# Design review of an antibody Fv against a muconolactone isomerase domain

The starting design was an antibody Fv modelled against a muconolactone isomerase domain-containing protein from an Actinomycetes bacterium. All structures and affinity changes described here are computer predictions, with no measurement behind them.

Target sequence: MLFHVDARIPEGVDITPLLADEVAAVAELRRIGFIEQLFRRPDGSGAYLIVESESEATAQDTLDALPFPRAGLMVMYVTAIERM

Starting design: VH: DVQLQESGPSLVKPSQTLSLTCSVTGDTSSSIFWSWIRKFPGNRLEYMGFVFNEDLSHYNPSLKSRISITRDTSKNQYYLDLNSVTTEDTATYYCANLALDYWGQGTLVTVSA VL: DIVLTQSPATLSVTPGNSVSLSCRASQSVRDRLHWYQQKSHESPRLLIKYADELESGIPSRFSGSGSGTDFTLSINSVETEDFGMYFCQQASFSTTTFGGGTKLEIK

This is the structural model for those sequences.
């Protein structure tokens, strides 16, 4: 199943301490085919992702394990989608 | 820089549980997912599954009824338990990160009466 | 399940010559195909990721190509240290599979 993810970094949040960890974890999730596509907003306010998972619950749990959401630096909104 | 080392018995009897430990040292802050892979005689590789910082795990469907991968975060150790082994489980077992960039040295486990 | 078929099973080559190793997927994996080398008594080593991206520290004589179902690992001017097993790997979430391998040996 596919999911759209709207990932948002709240105003005033400093991501610098965890940035390298987040980039590395995201690269791993991309290598295993969980993250199909990633689009960074140019203003640094967040990203849009397309993820593949067996369920919305599994997608949410996997995303919540990333450094940013786990530390409370990012809020993610997950919506089921399908290819046309 | 991450270092991985497998440890555990080299001989296990059929019907028993194969239990291995992966010890991880170095910079583990960016690696929250850790994997087990095995290589059978005849050079066939099989991905077994992974675990993340909590007890959430994802397993190869062919092993799902027999496998458990767990973590002790206080020790930077990850564990493989494979239940009800047969001689067909004889293999070299590797731990690795999720992306399979870093692999342990491997440990040969023989299942024999 | 996605099956990866590697050919040939064994490839004999004289050092200095170039070779190509084939990996065919039973269905499209787009560019999500990675190549590993495993020498005797060593762990697998990542060579190529995403079909054609050379991993840092890997000699430039290695290259990858292909997309969809047909992929190739090329080694220009094989060196004696290159002999060993080569595996292709695909990853879909919760489903990772490897090819059966190609043994590269001295002719």
């Amino acid at each position: 199943m596919l999911f759209h993810v709207d990932a948002r970094i709240p105003e005033g949040v400093d991501i610098t301490p965890l940035l390298a960890d987040e980039v590395a974890a995201v690269a791993e999730l991309r290598r295993i085919g969980f993250i199909e596509q990633l689009f960074r907003r140019p203003d640094g306010s967040g990203a849009y992702l397309i993820v593949e998972s067996e369920s919305e619950a599994t997608a949410q749990d996997t995303l919540d394990a990333l450094p940013f959401p786990r530390a409370g630096l990012m809020v993610m909104y997950v919506t089921a989608i399908e290819r046309m | 820089d991450v270092q991985l080392q497998e440890s555990g018995p080299s001989l296990v009897k059929p019907s028993q549980t194969l239990s291995l430990t992966c010890s991880v040292t170095g910079d583990t802050s960016s690696s929250i997912f850790w994997s087990w892979i095995r290589k059978f005689p005849g050079n066939r590789l099989e991905y077994m599954g992974f675990v993340f910082n909590e007890d959430l795990s994802h397993y190869n469907p062919s092993l799902k009824s027999r496998i458990s991968i767990t973590r002790d975060t206080s020790k930077n150790q990850y564990y493989l338990d494979l239940n009800s082994v047969t001689t067909e489980d004889t293999a070299t077992y590797y731990c690795a990160n999720l992306a399979l960039d870093y692999w342990g040295q491997g440990t040969l486990v023989t299942v024999s009466a | 399940d996605i099956v990866l078929t590697q050919s040939p099973a064994t490839l004999s080559v004289t050092p200095g010559n170039s070779v190509s190793l084939s990996c065919r997927a039973s269905q499209s994996v787009r560019d999500r195909l990675h190549w590993y080398q495993q020498k005797s008594h060593e762990s697998p080593r990542l060579l190529i990721k995403y079909a054609d991206e050379l991993e840092s520290g890997i000699p430039s004589r290695f290259s990858g190509s292909g997309s969809g179902t047909d992929f190739t690992l090329s080694i220009n001017s094989v060196e004696t240290e290159d002999f060993g097993m080569y595996f292709c790997q695909q990853a879909s979430f919760s489903t990772t599979t490897f090819g059966g391998g190609t043994k590269l040996e001295i002719k």

HC and LC mark the antibody's heavy and light chains, each numbered sequentially rather than by an antibody scheme. The Fv sat across a mostly helical face of the target. HC CDR-H3 met target E28, R31 and I32, with a salt bridge from HC D101 to target R31. CDR-H1 and CDR-H2 reached target L29, D61 and A65, and HC S29 hydrogen-bonded to target D21. The LC gathered around target R31, I32 and the following loop. Each variant was built on and compared with the working design, the best one up to that point.

1. HC S31->K replaced a CDR-H1 serine that only grazed target E28. Affinity was expected to stay about the same. The lysine also just grazed target E28, forming no salt bridge. Elsewhere, HC F33 and F52 gained contacts, while the HC S29 hydrogen bond and HC D101 salt bridge disappeared. The starting design remained the working design.

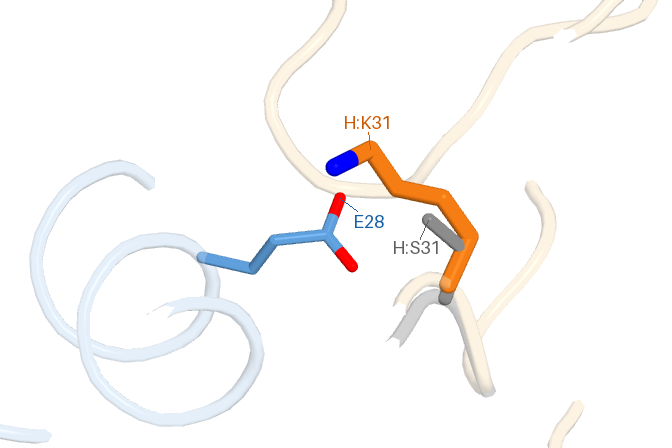
HC S31->K beside target E28, with the old side chain in gray, the new one in orange and the target in blue. Here and below, any dashes link polar atoms that lie close in one sampled model; a bond that most other predictions lack is treated as absent in the text.

2. LC Q89->Y altered a CDR-L3 residue in faint contact with target R31. No real change in affinity was predicted, and the replacement was not kept. The tyrosine found no lasting contact with the target, suggesting that this position contributed little with either side chain.

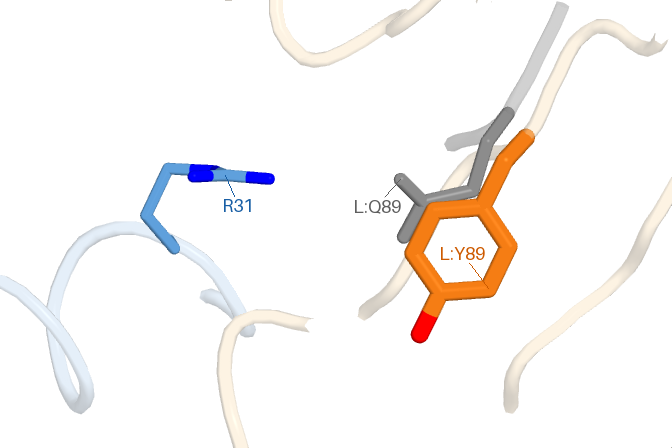
LC Q89->Y near target R31.

3. LC R32->A shortened a CDR-L1 arginine that lay against target G33 and E36 and hydrogen-bonded to the backbone of target I35. Expected affinity was essentially unchanged, so the arginine stayed. The alanine made none of these contacts, which implies that they added little on balance.

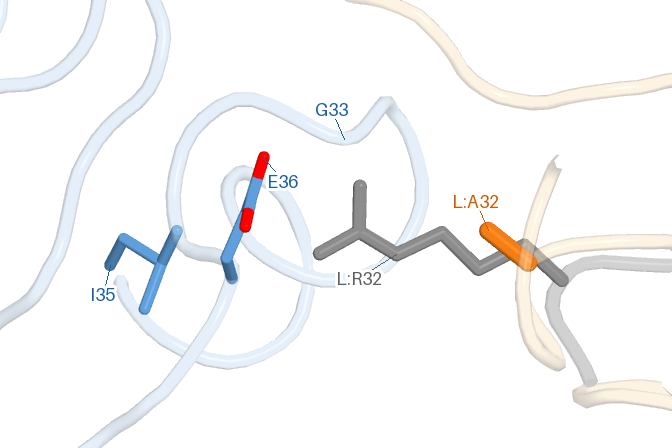
LC R32->A with target G33, I35 and E36.

4. HC S30->K changed a CDR-H1 serine that brushed target D21, A24, A25 and E28. The variant was predicted to bind about as well and was set aside. The lysine only skimmed target A24 and E28, so a positive charge near acidic residues again produced no salt bridge of its own.

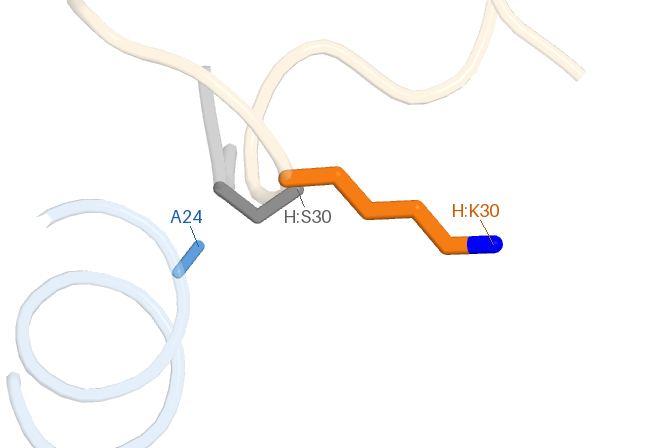
HC S30->K near target A24, with the old binder laid onto the new pose.

5. HC N97->K replaced a CDR-H3 asparagine hydrogen-bonded to target E28. The expected effect on affinity was neutral, and the working design stood. The lysine made only marginal contact with the glutamate, and the HC D101 salt bridge was lost. Neither that bridge nor the asparagine's bond appeared essential.

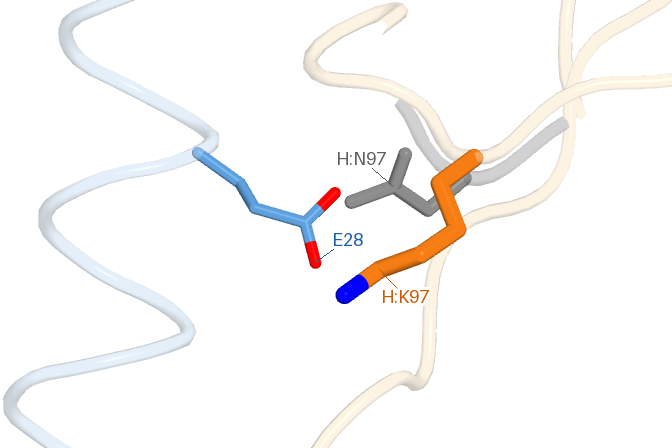
HC N97->K beside target E28.

6. LC Y50->V exchanged a CDR-L2 tyrosine that rested against target R30 and R31 and hydrogen-bonded to the latter's backbone. This was expected to reduce affinity and was dropped. The valine had no stable target contact, and hydrogen bonds to target E28 shifted from CDR-H3 to CDR-H1. A short branched side chain probably could not replace a ring lying along the arginines.

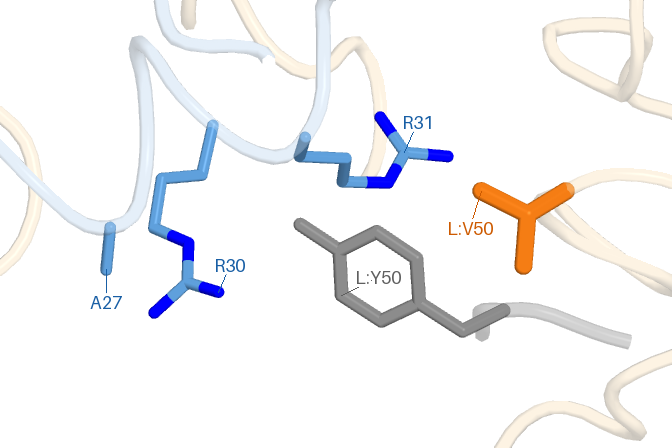
LC Y50->V with target A27, R30 and R31.

7. HC F52->L replaced a CDR-H2 phenylalanine that sat against target A65. It was expected to enhance affinity greatly, and the variant became the working design. The leucine contacted both target T62 and A65. HC I32 and F33 also settled against target A25, and HC I32 gained a backbone hydrogen bond to target E28. The smaller hydrophobic side chain may have let both loops seat more closely. The HC S29 bond to target D21 was absent, as in every earlier variant, and seemed dispensable.

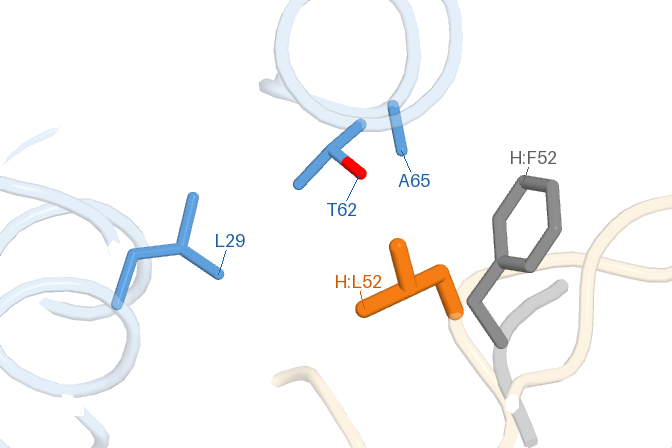
HC F52->L with target L29, T62 and A65.

8. HC N53->L changed the next residue, an asparagine that lightly touched target A65 and R70. This replacement was expected to enhance affinity and joined HC L52 in the working design. The leucine nestled against both target residues, although HC N97 lost its bond to target E28. An alanine methyl group and the aliphatic stem of an arginine likely suited a nonpolar partner better than an amide.

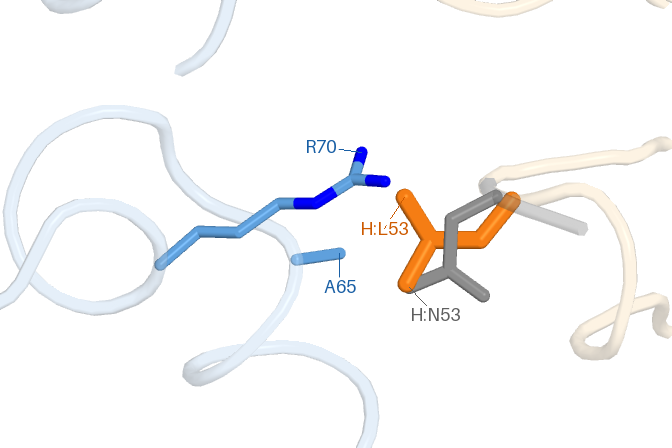
HC N53->L with target A65 and R70.

9. HC A99->Q enlarged a CDR-H3 alanine that contacted target E28 and R31 and made backbone hydrogen bonds to both. The prediction was for reduced affinity, so the alanine was retained. The glutamine reached target A27, and the LC gained contacts, but HC L98 and A99's former position no longer bonded to target E28, and the HC D101 salt bridge broke. The extra bulk may have disturbed the close fit of CDR-H3 against the helix.

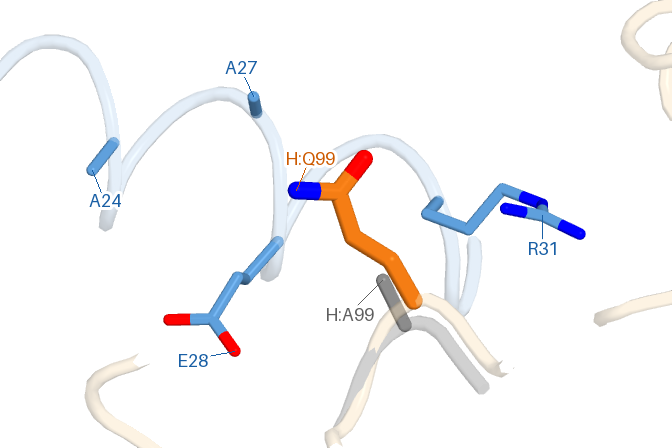
HC A99->Q with target A24, A27, E28 and R31.

10. HC F33->R replaced a CDR-H1 ring that contacted target A25, L29 and A65, at a position with a backbone hydrogen bond to target E28. Affinity was expected to fall, and the variant was discarded. The arginine formed a salt bridge with target E28 but lost target L29 and A65. Backbone bonds from HC positions 32, 33 and 98 to the glutamate also vanished. The charge pair apparently could not make up for the lost packing and backbone bonding.

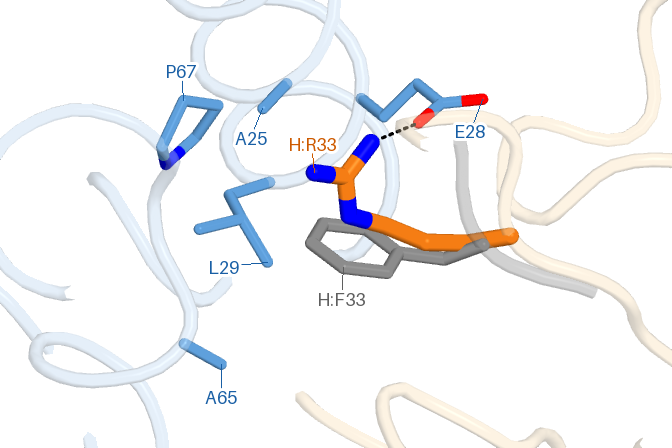
HC F33->R with target A25, E28, L29, A65 and P67.

11. LC F93->I changed a CDR-L3 phenylalanine that touched target I32, F34, T58 and T62 and shared a backbone hydrogen bond with target I32. Reduced affinity was expected, and the phenylalanine stayed. The isoleucine merely brushed target I32 and E52, and the backbone bond was gone. This patch seemed to need the ring's reach and shape as well as its hydrophobicity.

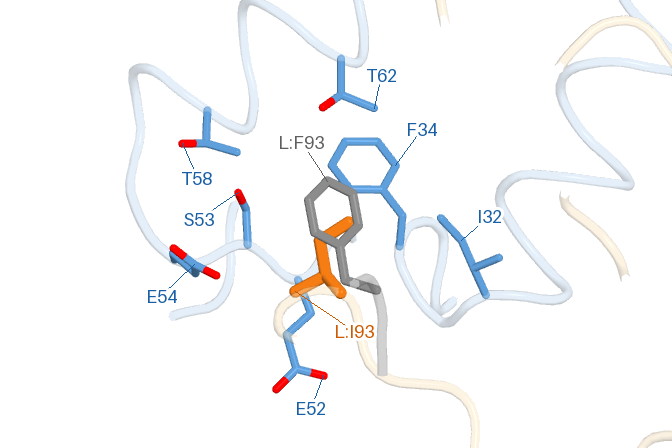
LC F93->I with target I32, F34, E52, S53, E54, T58 and T62.

12. HC S30->I returned to the serine that now grazed target A24 and E28. It was expected to reduce affinity and was not adopted. The isoleucine only grazed target A24. HC A99 lost its backbone bond to target E28 while HC N97 regained a bond there. These contacts did not clearly explain why isoleucine fared worse where lysine had earlier been tolerated.

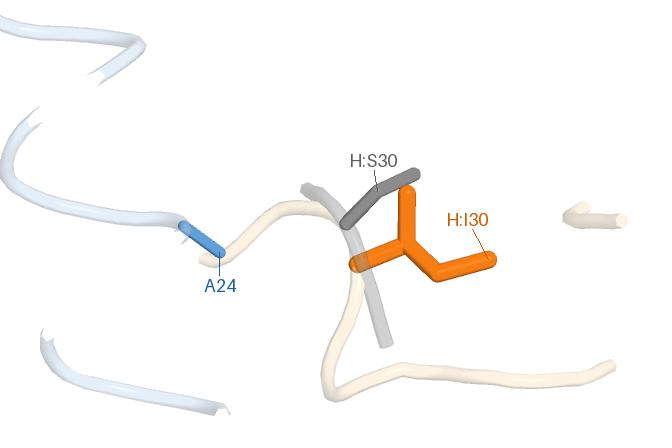
HC S30->I near target A24.

13. HC F33->M put a flexible nonpolar side chain in place of the ring touching target A25, L29 and A65. Predicted affinity declined, leaving the working design unchanged. The methionine kept target A25 and L29 but missed A65, and HC positions 32 and 33 lost their backbone bonds to target E28. Since arginine had suffered these losses too, the ring probably both spanned the patch and held the loop in place.

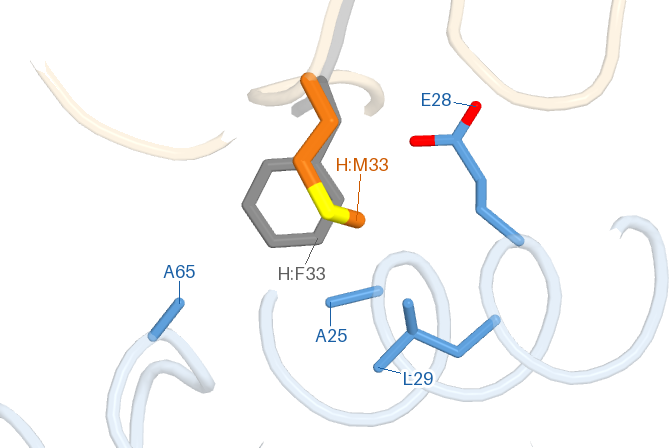
HC F33->M with target A25, E28, L29 and A65.

14. HC L98->V trimmed a CDR-H3 leucine that lay against target E28 and I32, with a backbone bond to the glutamate. Affinity was expected to hold steady, and the leucine was kept. The valine preserved the packing against both residues. HC positions 98 and 99 lost their backbone bonds to target E28, perhaps offset by a restored bond from HC N97.

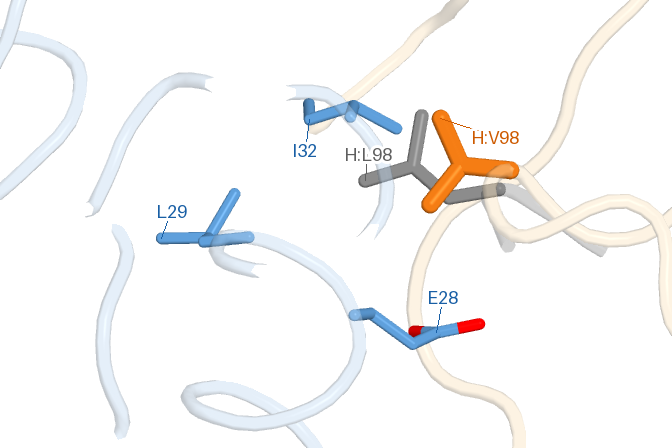
HC L98->V with target E28, L29 and I32.

15. HC L53->Q substituted an amide for the leucine against target A65 and R70. The replacement was expected to reduce affinity and was rejected. The glutamine retained target A65 but lost R70. With both asparagine and glutamine behind leucine, nonpolar contact was the likely advantage here.

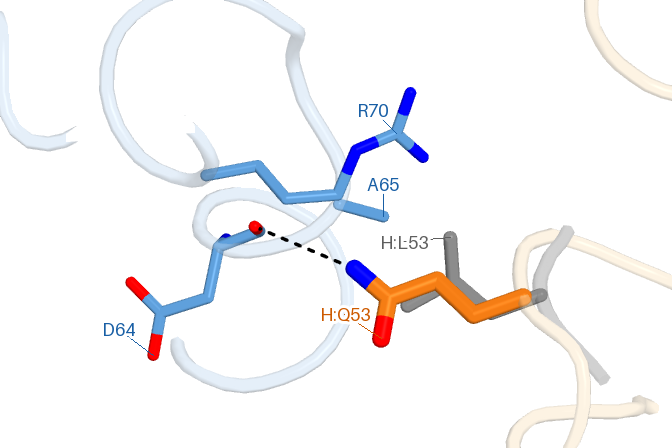
HC L53->Q with target D64, A65 and R70.

16. LC H34->Y replaced a CDR-L1 histidine that leaned on target R31 and hydrogen-bonded to its backbone. Enhanced affinity was expected, and the variant became the working design. The tyrosine kept both interactions, and LC R32 gained a bond to the backbone of target R30. LC Y36 lost its bond to target R31, and HC A99 its backbone bond to target E28. The larger ring may have covered the arginine better, though the contacts alone did not establish this.

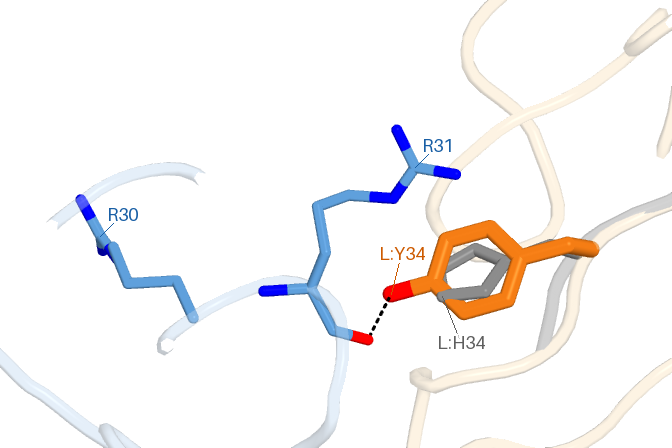
LC H34->Y with target R30 and R31.

The best design overall carried HC F52->L, HC N53->L and LC H34->Y. Its interface was modelled with confidence, and its expected affinity was far above that of the start.

Final design: VH: DVQLQESGPSLVKPSQTLSLTCSVTGDTSSSIFWSWIRKFPGNRLEYMGFVLLEDLSHYNPSLKSRISITRDTSKNQYYLDLNSVTTEDTATYYCANLALDYWGQGTLVTVSA VL: DIVLTQSPATLSVTPGNSVSLSCRASQSVRDRLYWYQQKSHESPRLLIKYADELESGIPSRFSGSGSGTDFTLSINSVETEDFGMYFCQQASFSTTTFGGGTKLEIK

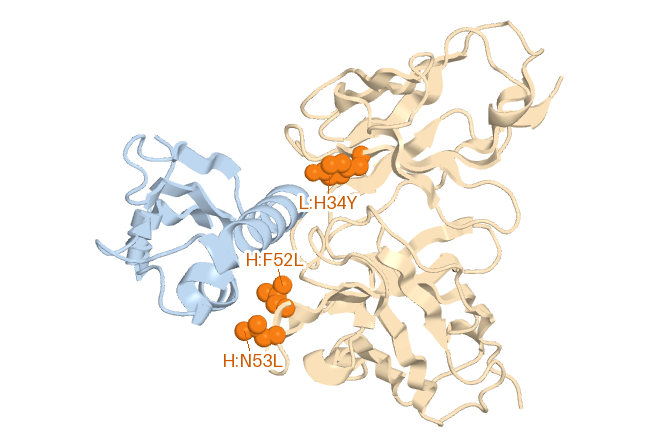
The final complex, with the target in pale blue, the binder in pale orange and the side chains that differ from the start as orange spheres.

For this target, the predictions favored well-fitted nonpolar and aromatic side chains. Leucines at HC 52 and 53 suited target T62, A65 and R70. Phenylalanine was preferred at HC 33, across target A25, L29 and A65, and at LC 93, against target I32 and F34. Target R31 was best flanked by tyrosines at LC 34 and 50, with a small alanine at HC 99, while HC 98 accepted leucine or valine. The predictions argued against removing the rings at HC 33, LC 50 or LC 93, placing an amide at HC 53, or using glutamine at HC 99 or isoleucine at HC 30. Positive charges added near target E28 brought no predicted gain, even when a salt bridge formed.